Editing a nanobody against Bacillus subtilis 3-dehydroquinate dehydratase

The surface that this nanobody covered on Bacillus subtilis 3-dehydroquinate dehydratase was built from strands and flanking helices, with exposed phenylalanines lying among glutamates. All structures and binding effects described here were computed rather than measured.

Target sequence: MPHFLILNGPNVNRLGSREPEVFGRQTLTDIETDLFQFAEALHIQLTFFQSNHEGDLIDAIHEAEEQYSGIVLNPGALSHYSYAIRDAVSSISLPVVEVHLSNLYAREEFRHQSVIAPVAKGQIVGLGAEGYKLAVRYLLSQQGGESR

Starting nanobody: QVQLVESGGGLVQAGGSLRLSCAASGLTFSPLDMAWFRRAPGKEREFVAAILAFRGRTYYADSVKGRFTISRDHAKNTVSLQMNSLRPEDTAVYYCAASVGTSPDEYYDESEYDYWGQGTRVTVSA

Structure prediction before any mutation:
């Protein structure tokens, strides 16, 4: 049974109260509960982790190689400057899909580049919480190498 | 929708042991954050132990540290509470609780758990 890690970086725990016009009113708990039900319907496993600490995310990425079949990563602002996260993603063989709820290109200029995207499998931006489900569907489609 | 079923409660003499089990409903594939709470007669429900889905980290109330062990059986998607060196003050109804995601800093807060079992009674006689 495929098992993916849903990894959320800094400030994602503030969803629902911070900038609802940008991120909507769903909390992280709401999103995770919906994803849990989605995983049940697909007969897959998801594990969730959120941290505001770069080192925690790096360690989680390293450990994931032994326990998971893929990672959905919403790194928050770390996407734009964390070469440490970039190197962590490069160091493992698992597919990593980068997700951002908002359309980064409609926001501040410093958000227009991701140092993680070049080493990720792909990036989904601007589609709200649906981006997590799209990332999971992609990862599932790559299981067993039969998805062509 | 997650449903939790506790088992293993009963009557035991002080110094004895019991093992409680909690099974989530049979179609629950993803691991849950799971905890045990207890309510002694005339008291409010209190935290006993938790095991988180991420890394399987475990936490214990001070009153049970060293005596109780929480563990997860991934193959059966069940959580157990091994209770050793039982004391009369451990007498309570024990409840299994679960949540999809619990903050590591708030694992002891019952409001963090969305799913609850019916409880199993543990009686420790002097």
């Amino acid at each position: 049974m495929p098992h993916f890690l849903i990894l959320n970086g800094p400030n994602v725990n503030r969803l629902g109260s911070r900038e609802p016009e940008v991120f909507g009113r769903q909390t992280l708990t709401d999103i995770e509960t919906d994803l849990f039900q989605f995983a049940e319907a697909l007969h897959i496993q998801l594990t969730f982790f959120q941290s505001n600490h770069e080192g925690d995310l790096i360690d989680a990425i390293h450990e994931a190689e032994e326990q998971y079949s893929g990672i959905v990563l919403n790194p928050g602002a770390l996407s734009h400057y964390s070469y440490a996260i970039r190197d962590a993603v490069s160091s493992i063989s698992l597919p990593v899909v980068e997700v951002h709820l908002s359309n980064l290109y409609a926001r501040e200029e410093f958000r227009h580049q991701s140092v993680i995207a070049p080493v990720a499998k792909g990036q989904i931006v601007g589609l709200g919480a649906e981006g997590y489900k799209l990332a999971v569907r992609y990862l599932l489609s790559q299981q067993g190498g039969e998805s062509r | 929708q997650v449903q939790l079923v506790e088992s293993g409660g009963g009557l035991v003499q002080a110094g004895g042991s019991l093992r409680l089990s909690c099974a989530a409903s049979g179609l629950t594939f993803s691991p849950l954050d799971m905890a045990w709470f207890r309510r002694a007669p005339g008291k409010e429900r209190e935290f006993v132990a938790a095991i988180l889905a991420f890394r399987g980290r475990t936490y214990y109330a001070d009153s049970v540290k060293g005596r109780f062990t929480i563990s997860r059986d991934h193959a059966k998607n069940t959580v157990s509470l091994q209770m050793n060196s039982l004391r009369p003050e451990d007498t309570a109804v024990y409840y299994c609780a679960a949540s999809v995601g619990t903050s590591p800093d708030e694992y002891y807060d019952e409001s963090e758990y969305d799913y609850w079992g019916q409880g199993t009674r543990v009686t420790v006689s002097a």

Residues are numbered sequentially along each chain, without an antibody numbering scheme. Of the nanobody's binding loops, CDR1 lay over target Phe36 and Glu40, CDR2 over target Phe49 and Glu63, and CDR3 beside target Glu32 and Phe48. Each step edited the incumbent, the best design so far.

1. In p.Phe54Leu/p.Arg55Tyr/p.Val100Glu, three contact residues changed. Phe54 had rested on target Leu5, Thr47, Phe49 and Ala60, Arg55 had formed a salt bridge with target Glu63, and Val100 had touched target Glu32, Phe36 and Phe48. The resulting interface was predicted to be far less stable, so the starting design stayed. The variant could not be placed reliably. A smaller hydrophobe, a lost positive charge and an acid near target Glu32 were all possible causes.

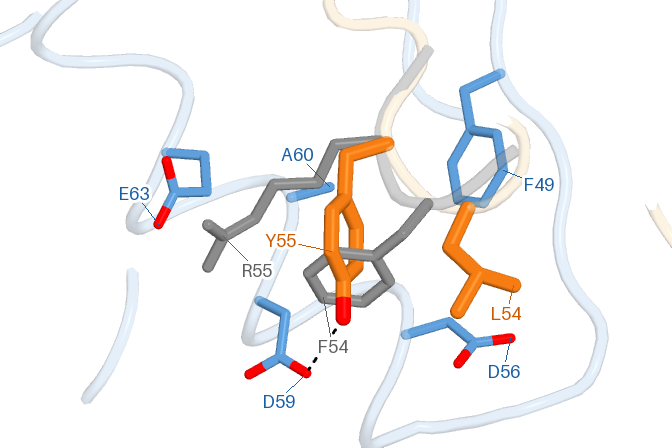
Edits p.Phe54Leu/p.Arg55Tyr, with the old binder laid onto the new pose, old side chains gray, new ones orange, and target Phe49, Asp56, Ala60 and Glu63 blue. These views use one predicted model apiece and draw its polar contacts as dashes; some don't hold up in repeat predictions, and the text doesn't count them.

2. Before p.Phe29Ser/p.Glu112Arg/p.Asp114Leu, Phe29 in CDR1 lay against target Met1, Glu40 and His43, while the two CDR3 acids had no steady partner. The variant was expected to bind more tightly and became the incumbent. Ser29 kept the backbone hydrogen bonds to target Glu40 and Gln45 and added a side-chain bond to the former. Arg112 hydrogen-bonded to target Thr29, and Leu114 met target Thr29 and Thr33. Replacing idle acids near an acidic helix probably helped, though no edit was tested alone.

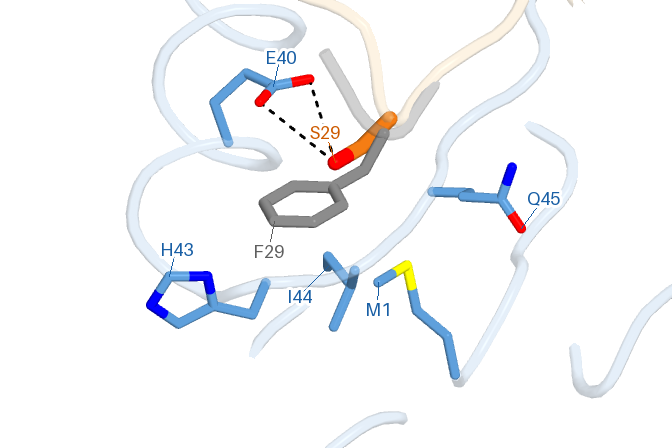
Edit p.Phe29Ser beside target Met1, Glu40, His43 and Gln45.

3. The edits p.Phe54Lys/p.Thr102Gln replaced the ring covering target Leu5, Phe49 and Ala60 and a CDR3 threonine that grazed target Gln50. Of the two designs, the better predicted binder was by far the incumbent. No dependable pose emerged, perhaps because charged lysine suited that hydrophobic patch poorly.

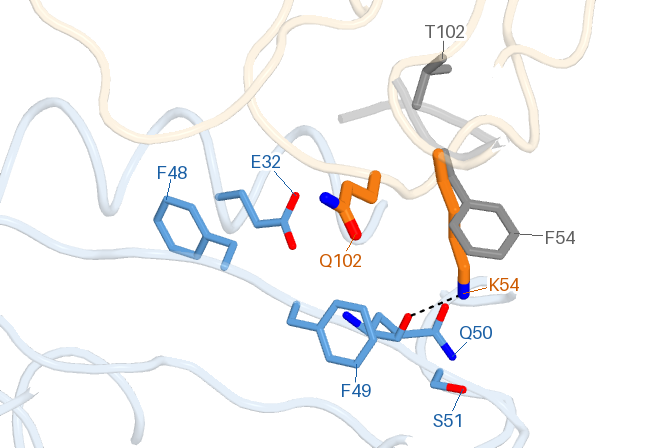
Edits p.Phe54Lys/p.Thr102Gln, old binder overlaid on the new pose, with target Phe48, Phe49 and Gln50.

4. Next came p.Ser29Phe/p.Val100Pro/p.Glu106Ser. Ser29 had bonded to target Glu40 and Gln45, Val100 had touched target Glu32, Thr33, Phe36 and Phe48, and Glu106 in CDR3 had hydrogen-bonded to target Asn13. The modelled interface was about as stable as before, and the incumbent stayed. Phe29 regained its packing and Arg112 formed a salt bridge with target Glu32, but Ser106 lost target Asn13. Gains and losses may have cancelled.

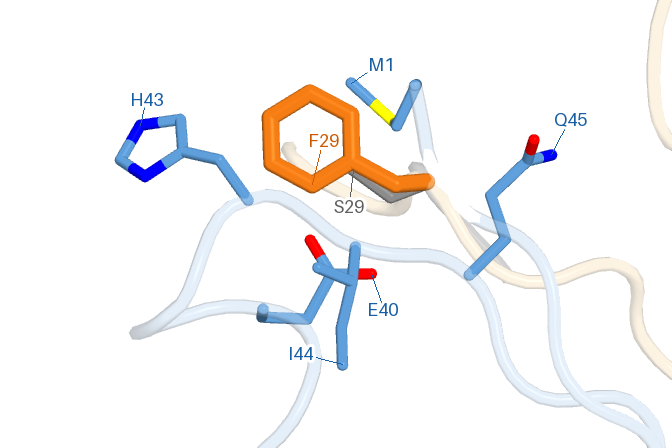
Edit p.Ser29Phe beside target Met1, Glu40, His43 and Gln45.

5. In CDR1, p.Leu32Tyr/p.Asp33Ser changed a leucine lying on target Phe36 and an aspartate with no lasting contact. This variant was expected to bind more tightly and was carried forward. Tyr32 still met target Phe36, and Ser33 remained unengaged. Elsewhere, binder Arg57 gained a salt bridge with target Glu63, and binder Phe54 regained target Thr47. Either aromatic pairing or reduced negative charge could have been responsible.

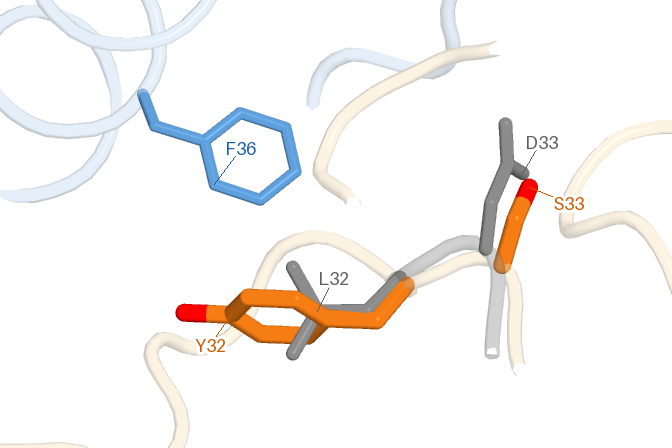
Edits p.Leu32Tyr/p.Asp33Ser with target Phe36.

6. The pair p.Ser29Phe/p.Val100Pro replaced the serine bonded to target Glu40 and Gln45 and the valine now touching target Glu32 and Phe36. The better predicted binder was, slightly, the variant, which became the incumbent. Phe29 covered target Met1, Glu40 and His43, while Pro100 added target Phe48 and may have stiffened CDR3. The contrast with step 4 suggested that binder Glu106 was worth keeping, although binder positions 32 and 33 also differed.

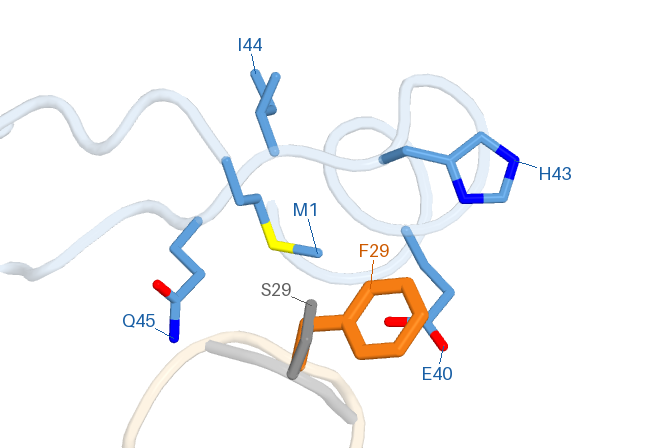
Edit p.Ser29Phe with target Met1, Glu40, His43, Ile44 and Gln45.

7. With p.Thr28Arg/p.Arg57His, the binder exchanged a CDR1 threonine resting on target Glu40 and a CDR2 arginine paired with target Glu63. The interface was predicted to be less stable, and both edits were dropped. Arg28 made a salt bridge with target Glu40, but His57 scarcely reached target Glu63, and packing on target His3 and Thr47 disappeared. The new bridge apparently did not repay those losses.

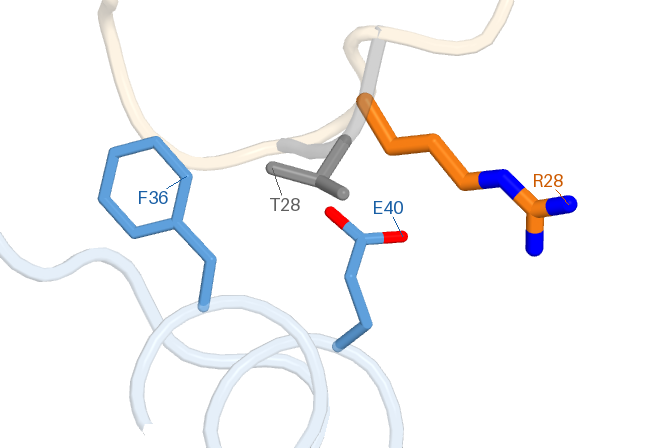
Edit p.Thr28Arg near target Phe36 and Glu40.

8. The edits p.Phe29Trp/p.Arg112Asn altered the ring on target Met1, Glu40 and His43 and the arginine holding target Thr29 and Glu32. The variant was expected to bind far less tightly than the incumbent. Trp29 kept the same packing partners but lost its backbone bond to target Glu40, and Asn112 only brushed target Thr29. The bridge from binder Arg57 also vanished. Extra bulk may have shifted CDR1 while CDR3 lost an anchor.

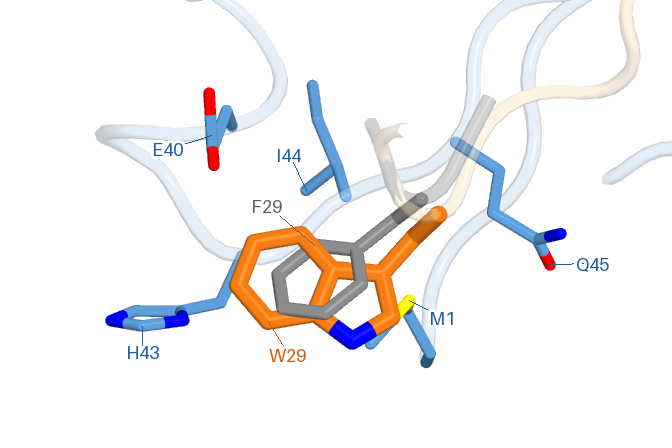
Edit p.Phe29Trp beside target Met1, Glu40, His43 and Gln45.

9. Before p.Phe54Ile/p.Pro100Val/p.Arg112Glu, Phe54 sat among target Leu5, Thr47, Phe49, Ala60 and Tyr68, Pro100 touched target Glu32, Phe36 and Phe48, and Arg112 held target Thr29 and Glu32. Of the two designs, the incumbent was much the better predicted binder. The variant's placement was uncertain. Isoleucine may have filled the ring's space poorly, and target Glu32 may have repelled the new glutamate.

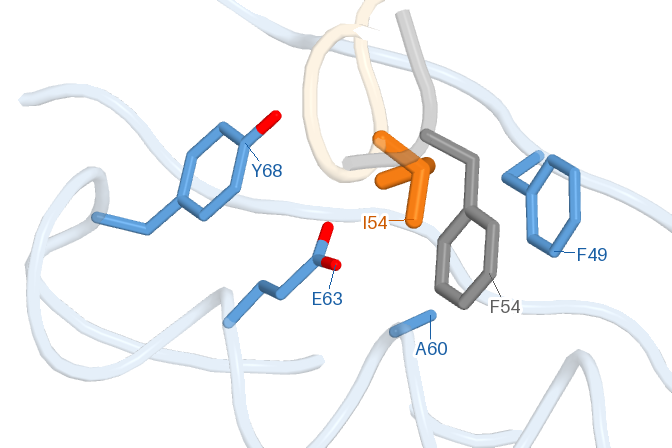
Edit p.Phe54Ile, old binder overlaid on the new pose, with target Phe49, Ala60, Glu63 and Tyr68.

10. In p.Arg55Asn/p.Pro100Val, the outgoing arginine had bridged to target Glu63 and leaned on target Gln67, and the proline had met target Glu32, Phe36 and Phe48. The computed interface was less stable, so the incumbent remained. Val100 kept proline's partners, whereas Asn55 offered target Glu63 only a hydrogen bond. The missing charge pair seemed the likelier cause, although the edits were not separated.

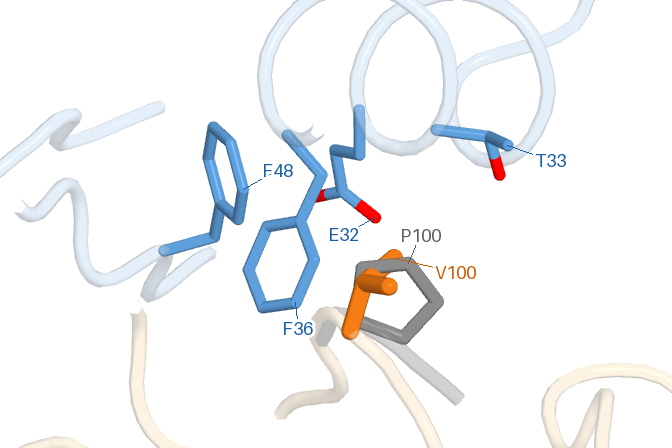
Edit p.Pro100Val among target Glu32, Thr33, Phe36 and Phe48.

11. The step p.Thr28Asn/p.Arg55Asn changed the threonine against target Glu40 and the arginine against target Glu63 and Gln67. The variant was expected to bind much less tightly and was set aside. Asn28 found no steady partner, Asn55 hardly met target Glu63, and binder Phe29 lost target Met1 and Glu40. Loosening CDR1 along with CDR2 could explain the larger fall than in step 10.

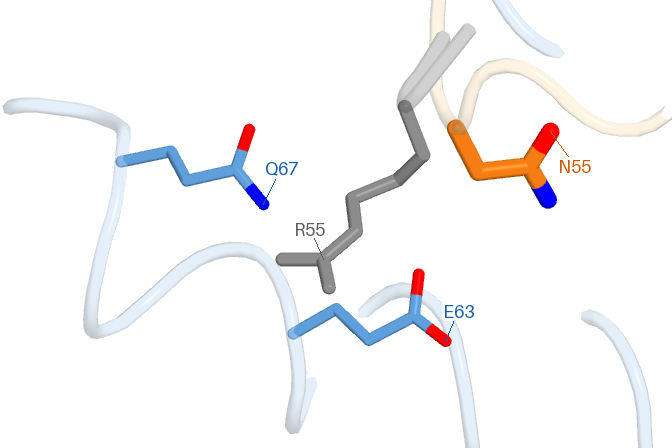
Edit p.Arg55Asn with target Glu63 and Gln67.

12. The edits p.Pro31Leu/p.Arg55Glu replaced a CDR1 proline resting on target His3 and the arginine paired with target Glu63. The better predicted binder, by a wide margin, was the incumbent. With no trustworthy pose, contacts could not explain the result. Repulsion from target Glu63 was plausible, as was a change in loop shape without proline.

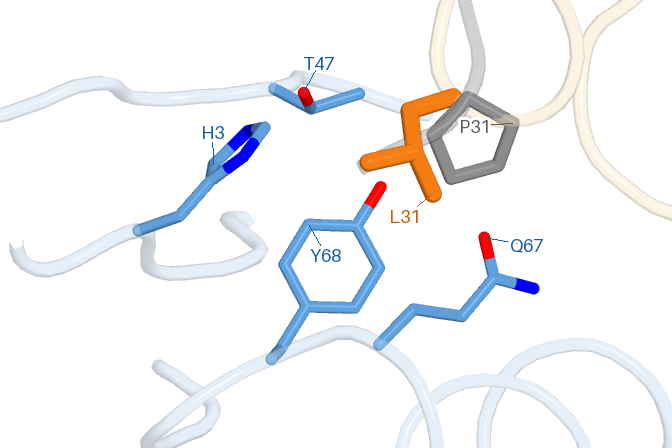
Edit p.Pro31Leu, old binder overlaid on the new pose, with target His3, Thr47, Gln67 and Tyr68.

13. Within CDR3, p.Gly101Ser/p.Pro104Trp/p.Arg112Ser changed a glycine skimming target Glu32 and Phe48, a proline on target Phe49, and the arginine holding target Thr29 and Glu32. The interface was predicted to be far less stable, and the incumbent stayed. Ser101 hydrogen-bonded to target Glu32, while Trp104 touched target Phe49 and His53 and bonded to target Ser51 and Asp56. However, Ser112 disengaged, and binder Phe29, Pro31 and Leu52 lost contacts. The added bonds seemingly could not replace the existing anchors.

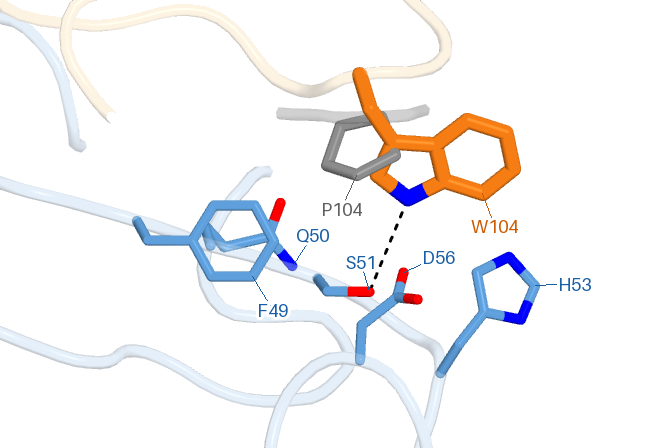
Edit p.Pro104Trp near target Phe49, Ser51, His53 and Asp56.

14. Before p.Pro100Met/p.Ser103Tyr/p.Pro104Ser, Pro100 lay on target Glu32, Phe36 and Phe48, Ser103 hydrogen-bonded to target Gln50, and Pro104 touched target Phe49. The variant was expected to bind far less tightly than the incumbent. Ser104 bonded to target Gln50 and Ser51, but Tyr103 made only glancing contact, Met100 traded target Glu32 for Thr33, and binder Phe29 lost target Glu40 and His43. Removing both prolines may have relaxed CDR3 and shifted the whole binder.

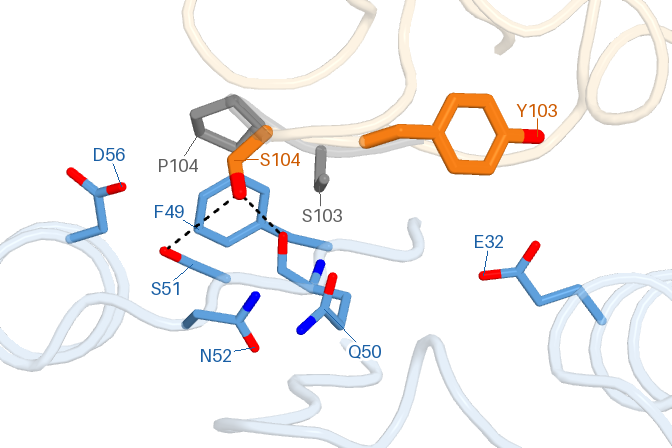
Edits p.Ser103Tyr/p.Pro104Ser with target Glu32, Phe49, Gln50 and Ser51.

The best design overall came from step 6 and was predicted to bind far better than the start. It carried p.Leu32Tyr/p.Asp33Ser/p.Val100Pro/p.Glu112Arg/p.Asp114Leu, with binder Phe29 restored.

Final nanobody: QVQLVESGGGLVQAGGSLRLSCAASGLTFSPYSMAWFRRAPGKEREFVAAILAFRGRTYYADSVKGRFTISRDHAKNTVSLQMNSLRPEDTAVYYCAASPGTSPDEYYDESRYLYWGQGTRVTVSA

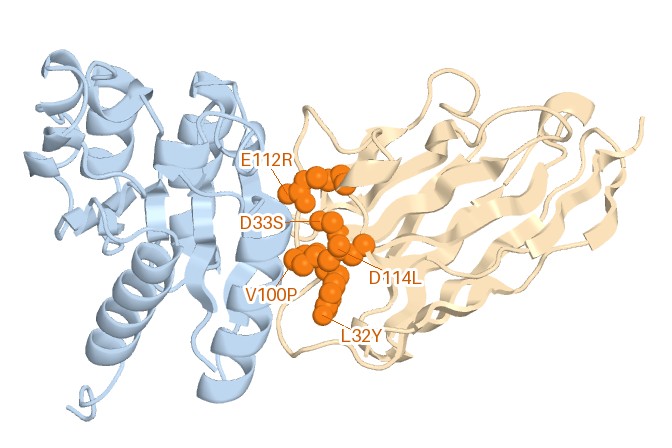
The whole final complex, with the target pale blue, the binder pale orange, and side chains that differ from the start as orange spheres.

The predictions favored a binder that covered the target's phenylalanines with rings: Phe54 and Pro104 on target Phe49, Tyr32 on target Phe36, and Pro100 on target Phe36 and Phe48. Around these they favored positive charge, with Arg55 and Arg57 at target Glu63 and Arg112 at target Glu32. Support came from Leu114 against target Thr29 and from the hydrogen bonds of Ser103 and Glu106 to target Gln50 and Asn13. Binder position 29 accepted phenylalanine or serine, with its backbone bonded to target Glu40 and Gln45.

The predictions disfavored designs with a nonaromatic residue at binder position 54, acids facing the target's glutamates, or any of those three arginines removed, even when new bonds formed elsewhere. Variants with bulky rings at binder positions 103 or 104, or tryptophan at 29, also fared poorly. Because edits always came in groups, each single-position preference remained an inference.